A tryptophan on a β-strand is the most distinctive residue of the site considered here, on a WW domain-containing protein from the Bacteroidota/Chlorobiota group. The binder is a nanobody, numbered sequentially along its chain. Structures and outcomes alike are computed, so every effect on binding is a plausible estimate and not a measurement.

Target sequence: MKKILHLLAILAFCSSYSQDWKMLFESEMGTYYYKPNTDETAWVKIVSNKTEYYPSKTSTQTKTVDGHKTILWKFNCRSRKLGIIKSTTYSKNGKVLESFSENEILVEMDYVNPDSIGEELLNYFCTSE

Starting nanobody: QVQLQESGGGLVQPGGSLRLSCTASESISSLRYMGWYRQISGKERELVARIRSRTGSTDYSDSVKGRFTITRDNTKNTVYLQMNSLKRGDTAVYYCNAEKLKDFSYEKIWGQGTQVTVSS

Backbone model:
Amino acid sequence: MKKILHLLAILAFCSSYSQDWKMLFESEMGTYYYKPNTDETAWVKIVSNKTEYYPSKTSTQTKTVDGHKTILWKFNCRSRKLGIIKSTTYSKNGKVLESFSENEILVEMDYVNPDSIGEELLNYFCTSE
Amino acid sequence: QVQLQESGGGLVQPGGSLRLSCTASESISSLRYMGWYRQISGKERELVARIRSRTGSTDYSDSVKGRFTITRDNTKNTVYLQMNSLKRGDTAVYYCNAEKLKDFSYEKIWGQGTQVTVSS
């Protein structure tokens, strides 16, 4: 009985935690939310009325909508690098406007710039509670 | 900001050859992809050929396989498109393209375009 209750509580906590977005900060580019994934990856959601996307693979210019972008980041705390595994852009109504993904092993990783939003995200990923 | 500088377009007879060049203003190893698209009059831009910077693997459209070859020279930050056995249907503006990580997305970078005309 007590072991079963602890197991159910752990499962419920993990399920609830994995579905909940945690607000990180706001910027001129939007409101940033976080969701954990693995030891080396994390989700970020950016909500903005100025969300940009490329309407096709050959578009030369972006379009802007009220919507959000979800990004699966790969990160390395030792090397201080970030890369994008997956990105999906949604309209306000939840319609997918642009999406791409990459094999996690092939993701191009690059150093975060000092005093950038990328550095702020990486610091959070590497010290998150 | 990455800049792409193209050269090599021109007029050629059917069956002839041309070589396009595209030089990037920074190391091509820091770009995700580099290559060419083309725009045939009245159509959307389409992939012609591209090379993946980290692996060197290449993608070609079916319409150019066996006739076009993309190569790179990392020391010159340049990719080349060798176009052989040109057909009238290859007439288009050819655009160099690259992708680079910027601001939580891959930014698409385009050259100015160079005209290739296959005509007798």

## Trial 1: R52E+R54G

The binder's CDR2 arginines, Arg52 and Arg54, become glutamate and glycine. Neither has known partners, because the starting design cannot be placed reliably on the target. The variant comes out behind in the prediction. Its placement is also uncertain, so no contact explains the difference.

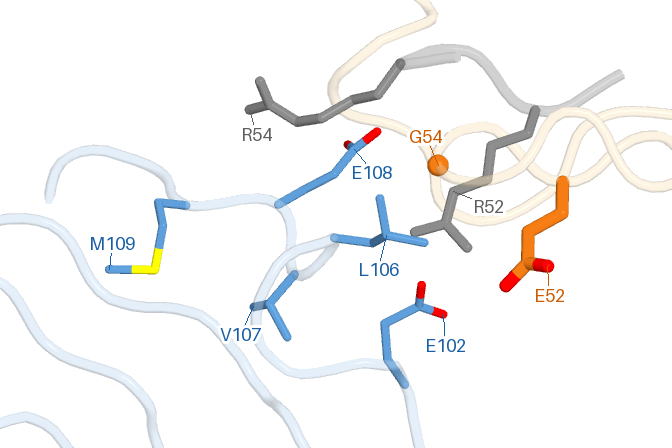
R52E+R54G near target Glu102, Leu106 and Glu108, with old side chains gray, new ones orange and target residues blue. These views use one predicted model apiece and draw its polar contacts as dashes; only those that persist from model to model count as bonds in the text.

## Trial 2: L101R

Arginine replaces CDR3 Leu101, which likewise has no established contacts. Predicted affinity is higher, and the edit is kept. The binder now settles into a defined position, with Arg101 forming a salt bridge to target Asp110, hydrogen-bonding to the Leu82 backbone and resting against Ile84. Its long, charged side chain probably supplies an anchor that leucine cannot.

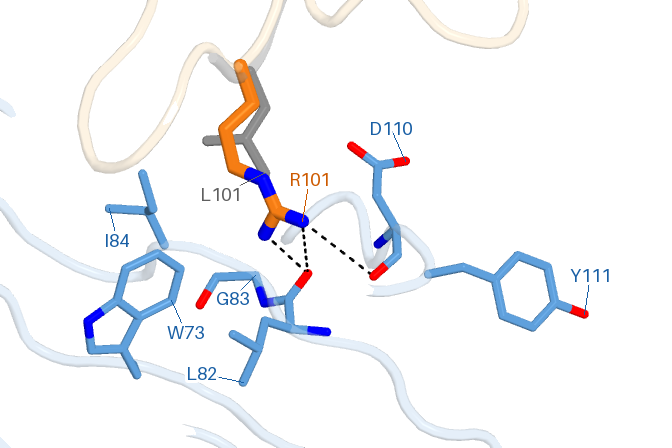
L101R with target Leu82, Ile84 and Asp110.

## Trial 3: K108L

Lys108 in CDR3, which lies against target Tyr54 and Lys57 and hydrogen-bonds to Tyr54 through its backbone, becomes leucine. The modelled interface improves, and Leu108 is carried forward. The contacts are unchanged and do not explain the gain, though removing a positive charge beside target Lys57 may contribute.

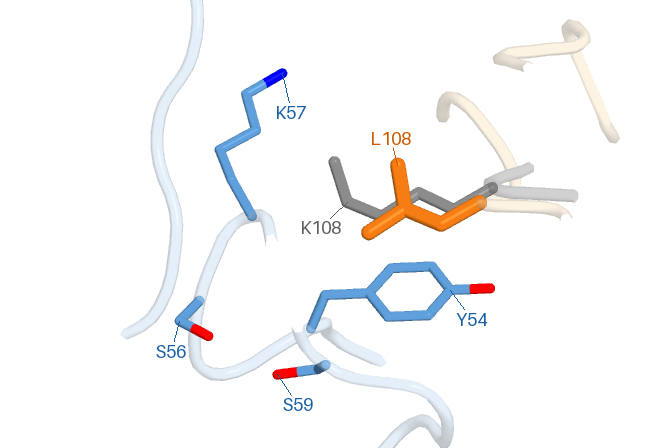
K108L with target Tyr54 and Lys57.

## Trial 4: R32H+E99P

Histidine replaces CDR1 Arg32, which pairs with target Glu102, and proline replaces CDR3 Glu99, which grazes target Lys57. The variant falls far behind in the prediction and no longer has a dependable placement. Histidine is mostly uncharged and proline restricts the backbone, so either could be responsible.

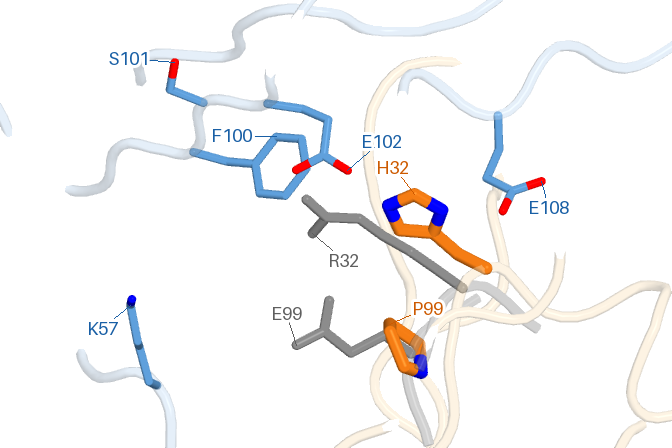
R32H+E99P with target Lys57 and Glu102.

## Trial 5: R52D

Binder Arg52 forms salt bridges with target Glu102 and Glu108 and a hydrogen bond to the Leu106 backbone. With aspartate in its place, predicted affinity is lower. Asp52 puts a negative charge near Glu102, a likely source of repulsion. Binder Arg54 takes over the links to Glu102 and Leu106, apparently without making up the loss.

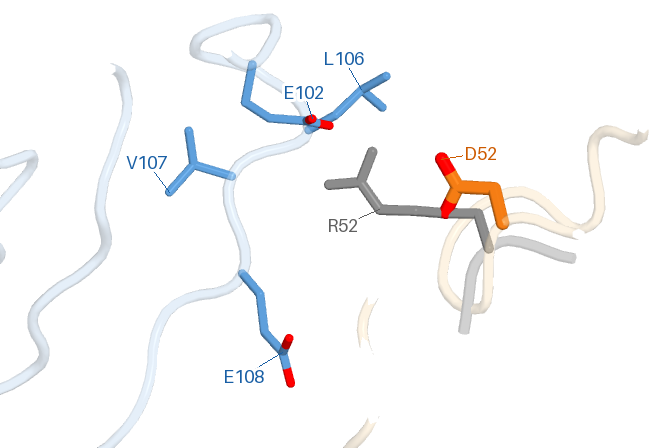
R52D with target Glu102, Leu106 and Glu108.

## Trial 6: L108M

Methionine replaces binder Leu108, which sits against target Tyr54 and Lys57 with a backbone hydrogen bond to Tyr54. The modelled interface deteriorates sharply, and the binder's position becomes uncertain. No contact accounts for so large an effect, but hydrophobicity alone seems insufficient here.

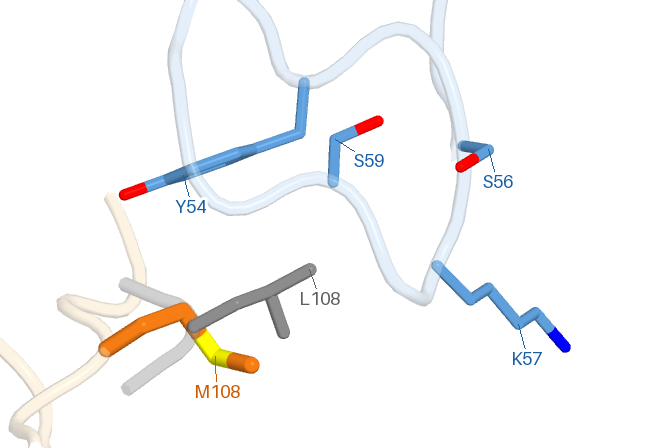
L108M with target Tyr54 and Lys57.

## Trial 7: R54S+D103E

Binder Arg54, resting on target Glu108, becomes serine, and CDR3 Asp103, touching target Met29, becomes glutamate. The pair comes out ahead in the prediction and joins the best design so far. Ser54 hydrogen-bonds to Glu108, and Glu103 reaches the backbone of target Ile117 and Gly118, although binder Arg101 loses its salt bridge to Asp110. Either edit could account for the gain.

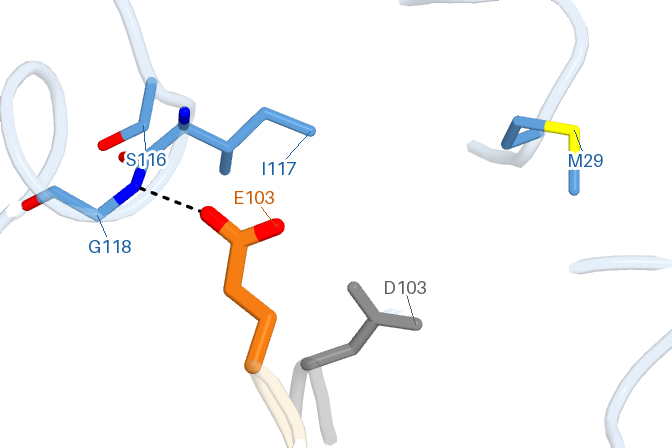
D103E with target Met29, Ser116, Ile117 and Gly118.

## Trial 8: R101N+L108K

Binder Arg101, which touches target Ile84 and hydrogen-bonds to the Leu82 and Glu108 backbones, becomes asparagine. Binder Leu108, against target Tyr54 and Lys57, reverts to lysine. Predicted affinity is much lower. Asn101 only brushes Glu108, presumably being too short, while Lys108 keeps its hold on Tyr54 and hydrogen-bonds to the Lys57 backbone. Lysine already did less well in trial 3, so both edits may contribute.

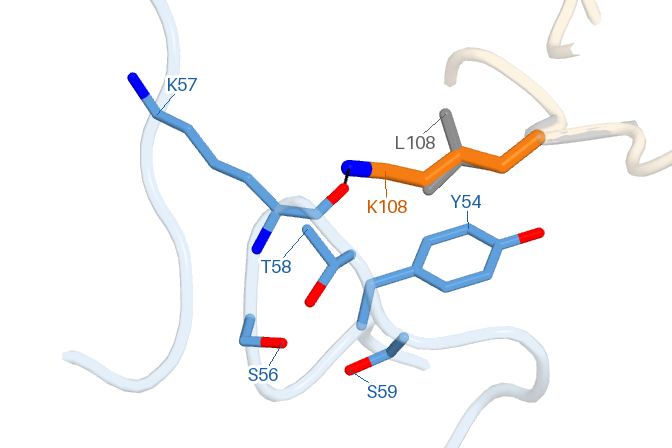
L108K with target Tyr54, Ser56 and Lys57.

## Trial 9: S54D

Aspartate replaces binder Ser54, the hydrogen-bond partner of target Glu108. This design comes out behind in the prediction. Asp54 finds no lasting contact, and binder Arg52 loses its salt bridge to Glu108. A carboxylate probably suits this acidic stretch poorly.

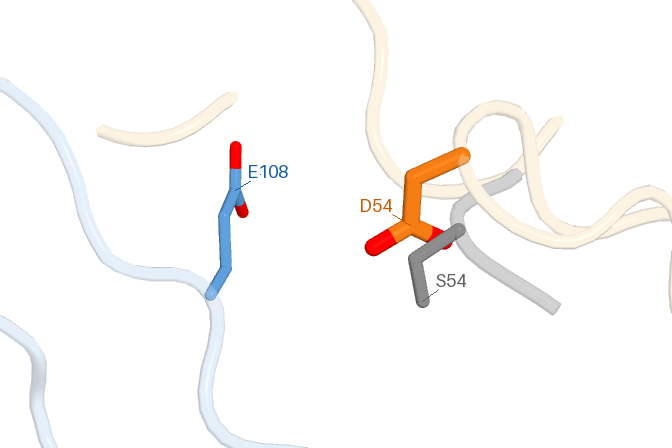
S54D with target Glu108.

## Trial 10: E99S

Binder Glu99, now in a salt bridge with target Lys57, becomes serine. The modelled interface deteriorates. Ser99 makes no stable contact, and binder Arg52 also lets go of target Leu106 and Glu108. The lost charge pair may help to hold the whole binder in position.

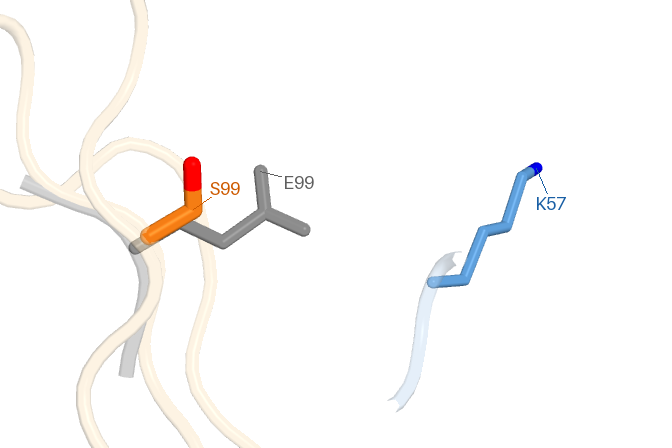
E99S with target Lys57.

## Trial 11: R52G+S54R

Glycine replaces binder Arg52, which engages target Glu102, Leu106 and Glu108, and arginine replaces binder Ser54, which hydrogen-bonds to Glu108. The prediction puts this variant far behind. Gly52 has no persistent partner, and Arg54 lies against Glu108 without a salt bridge. The edits are not separated, but an arginine at 54 appears no substitute for one at 52.

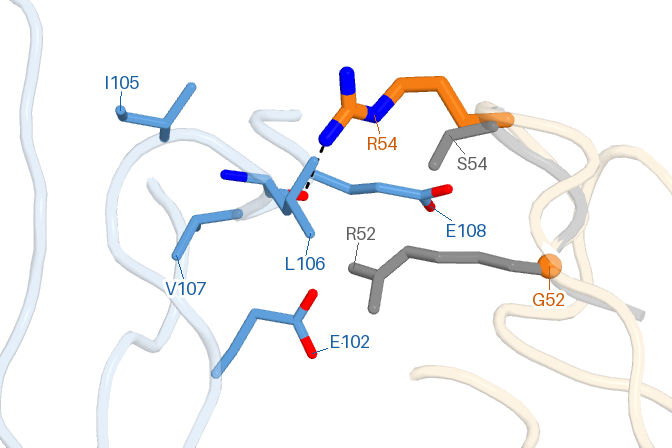
R52G+S54R with target Glu102, Leu106 and Glu108.

## Trial 12: S54F

Binder Ser54, hydrogen-bonded to target Glu108, becomes phenylalanine. Predicted affinity is lower. The ring only skims target Leu106 and Glu108, and the salt bridge from binder Arg52 to Glu108 again disappears. Together with trial 9, this suggests that a small, neutral hydrogen-bond donor fits best.

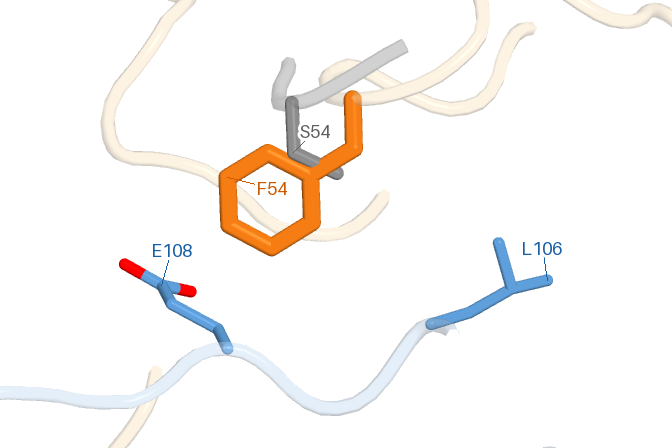
S54F with target Leu106 and Glu108.

## Trial 13: R101K+F104W

Lysine replaces binder Arg101, which contacts target Ile84 and the Leu82 and Glu108 backbones. Tryptophan replaces CDR3 Phe104, which nestles among target Tyr32, Ile46, Ile71, Trp73, Ile117 and Leu121. The combination comes out behind in the prediction.

Lys101 keeps the backbone bonds and pairs with target Asp110, while Trp104 keeps the hydrophobic contacts and adds target Met29 and a backbone hydrogen bond to Ser87. These contacts do not explain the decline, which may instead reflect binder Arg52 releasing Glu108 and binder Glu103 releasing Ile117.

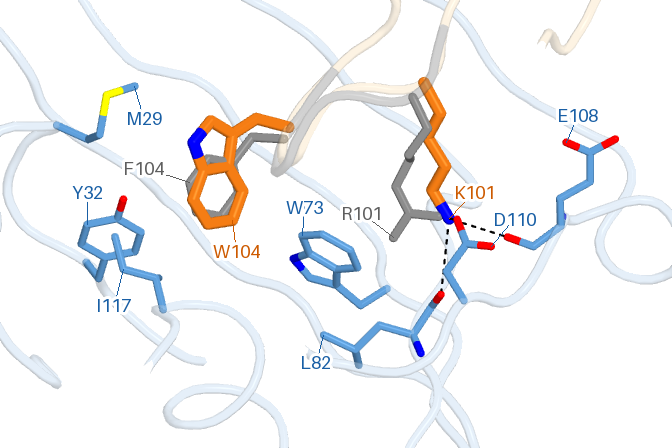
R101K+F104W with target Met29, Trp73, Leu82 and Asp110.

## Trial 14: R32K+F104M

Binder Arg32, paired with target Glu102 but close to the positive Lys57, becomes lysine. Binder Phe104, in the hydrophobic cluster around target Trp73, becomes methionine. The modelled interface improves, and both edits are retained.

Lys32 keeps the salt bridge without the close approach to Lys57, and Met104 lies against target Met29, Trp73, Ile117 and Leu121. Binder Arg101 regains Asp110, and binder Tyr106 gains contact with target Tyr54 and a hydrogen bond to Glu98. Reduced repulsion, a more adaptable side chain at 104, or both may be at work.

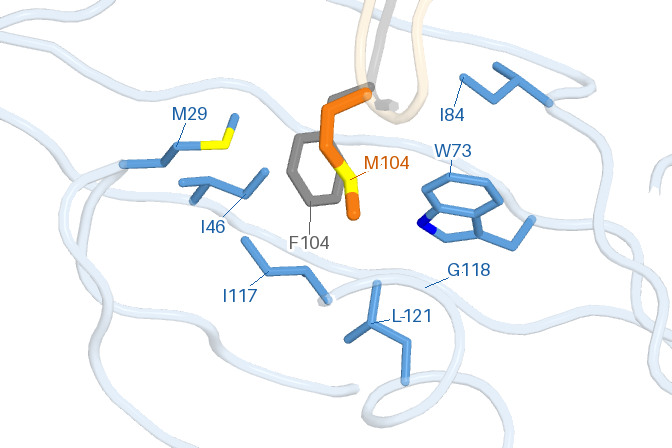
F104M with target Met29, Trp73, Ile117 and Leu121.

## Trial 15: E103D

Binder Glu103, hydrogen-bonded to target Ser116 and the Gly118 backbone, returns to aspartate. Predicted affinity is lower. Asp103 loses those bonds and only grazes target Trp73 and Ile84. With the charge unchanged, reach is the likely difference: glutamate's extra methylene brings its carboxylate to the helix at Ile117 and Gly118.

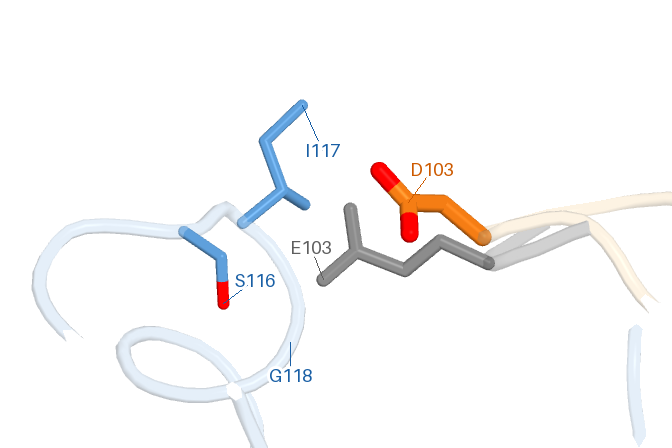
E103D with target Ser116, Ile117 and Gly118.

## Trial 16: R52L+S105Y

Leucine replaces binder Arg52, the partner of target Glu102, Leu106 and Glu108, and tyrosine replaces CDR3 Ser105, which lightly touches target Ile84. The variant comes out behind in the prediction. Tyr105 spreads over target Tyr53, Tyr54, Lys69, Glu98 and Phe100, but Leu52 holds no steady contact and binder Ser54 loses its hydrogen bond to Glu108. The losses in CDR2 probably outweigh any benefit from the tyrosine, which is not tested alone.

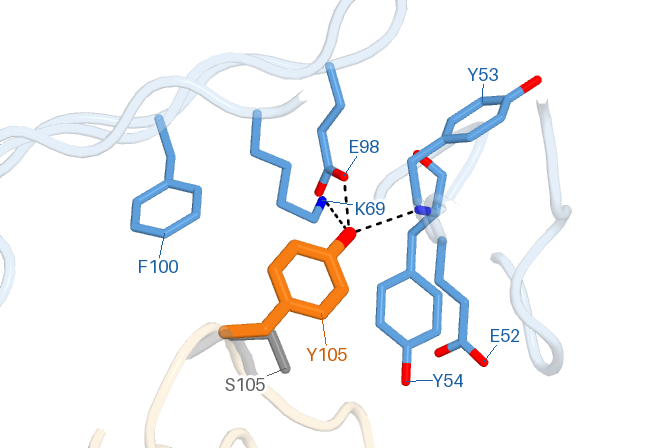
S105Y with target Tyr53, Tyr54, Lys69, Glu98 and Phe100.

## Trial 17: Y106F+L108V

CDR3 Tyr106, which lies against target Tyr54 and Phe100 and hydrogen-bonds to Glu98, becomes phenylalanine. Binder Leu108, against target Tyr54 and Lys57, becomes valine. The modelled interface deteriorates markedly. Lacking the hydroxyl, Phe106 loses Glu98 and rests on target Ile84 and Phe100. Val108 keeps Tyr54 but no longer reaches Lys57, whose salt bridge with binder Glu99 also disappears. Either edit could be the main cause.

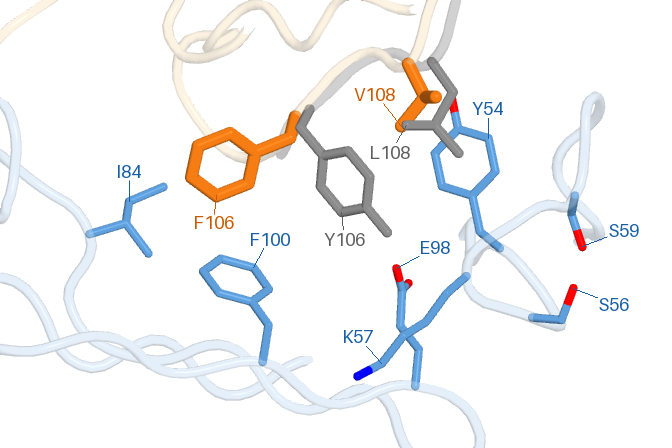
Y106F+L108V with target Tyr54, Lys57, Glu98 and Phe100.

## The resulting design

The overall best is the design from trial 14, carrying R32K+R54S+L101R+D103E+F104M+K108L. It comes out far ahead of the start in the prediction, with a confidently modelled interface.

Final nanobody: QVQLQESGGGLVQPGGSLRLSCTASESISSLKYMGWYRQISGKERELVARIRSSTGSTDYSDSVKGRFTITRDNTKNTVYLQMNSLKRGDTAVYYCNAEKRKEMSYELIWGQGTQVTVSS

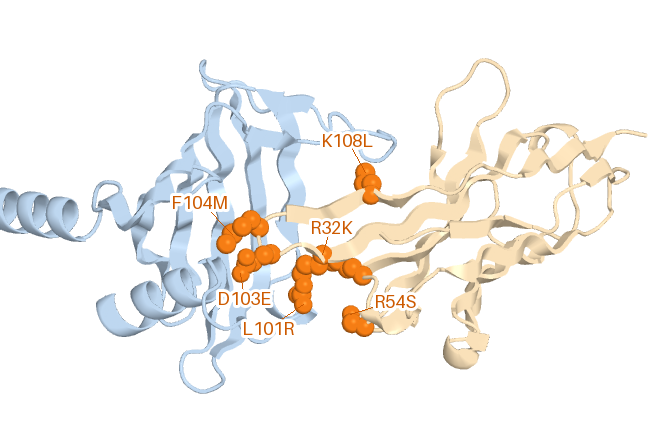
The final complex, with the target pale blue, the binder pale orange and side chains that differ from the start as orange spheres.

## What the predictions favor

Facing the target's acidic Glu102, Glu108 and Asp110, the predictions favor positive side chains at binder positions 32, 52 and 101, here lysine, arginine and arginine, with a small neutral serine at 54. Across from target Lys57 they favor glutamate at 99 and leucine at 108. A glutamate at 103 reaches target Ser116 and Gly118.

The hydrophobic cluster around target Trp73 takes the side chain at 104, where methionine does best, though only tested together with Lys32. Binder Tyr106 offers a ring to target Phe100 and a hydroxyl to Glu98. Framework Tyr37, Arg45 and Trp110, never edited, meet the target loop from Thr58 to Thr60.

The predictions disfavor acids at 52 or 54, a bulky ring at 54, a shorter acid at 103, loss of the charge at 99, and lysine or methionine at 108. Every variant lacking Arg52 comes out behind, even one with extensive new contacts elsewhere.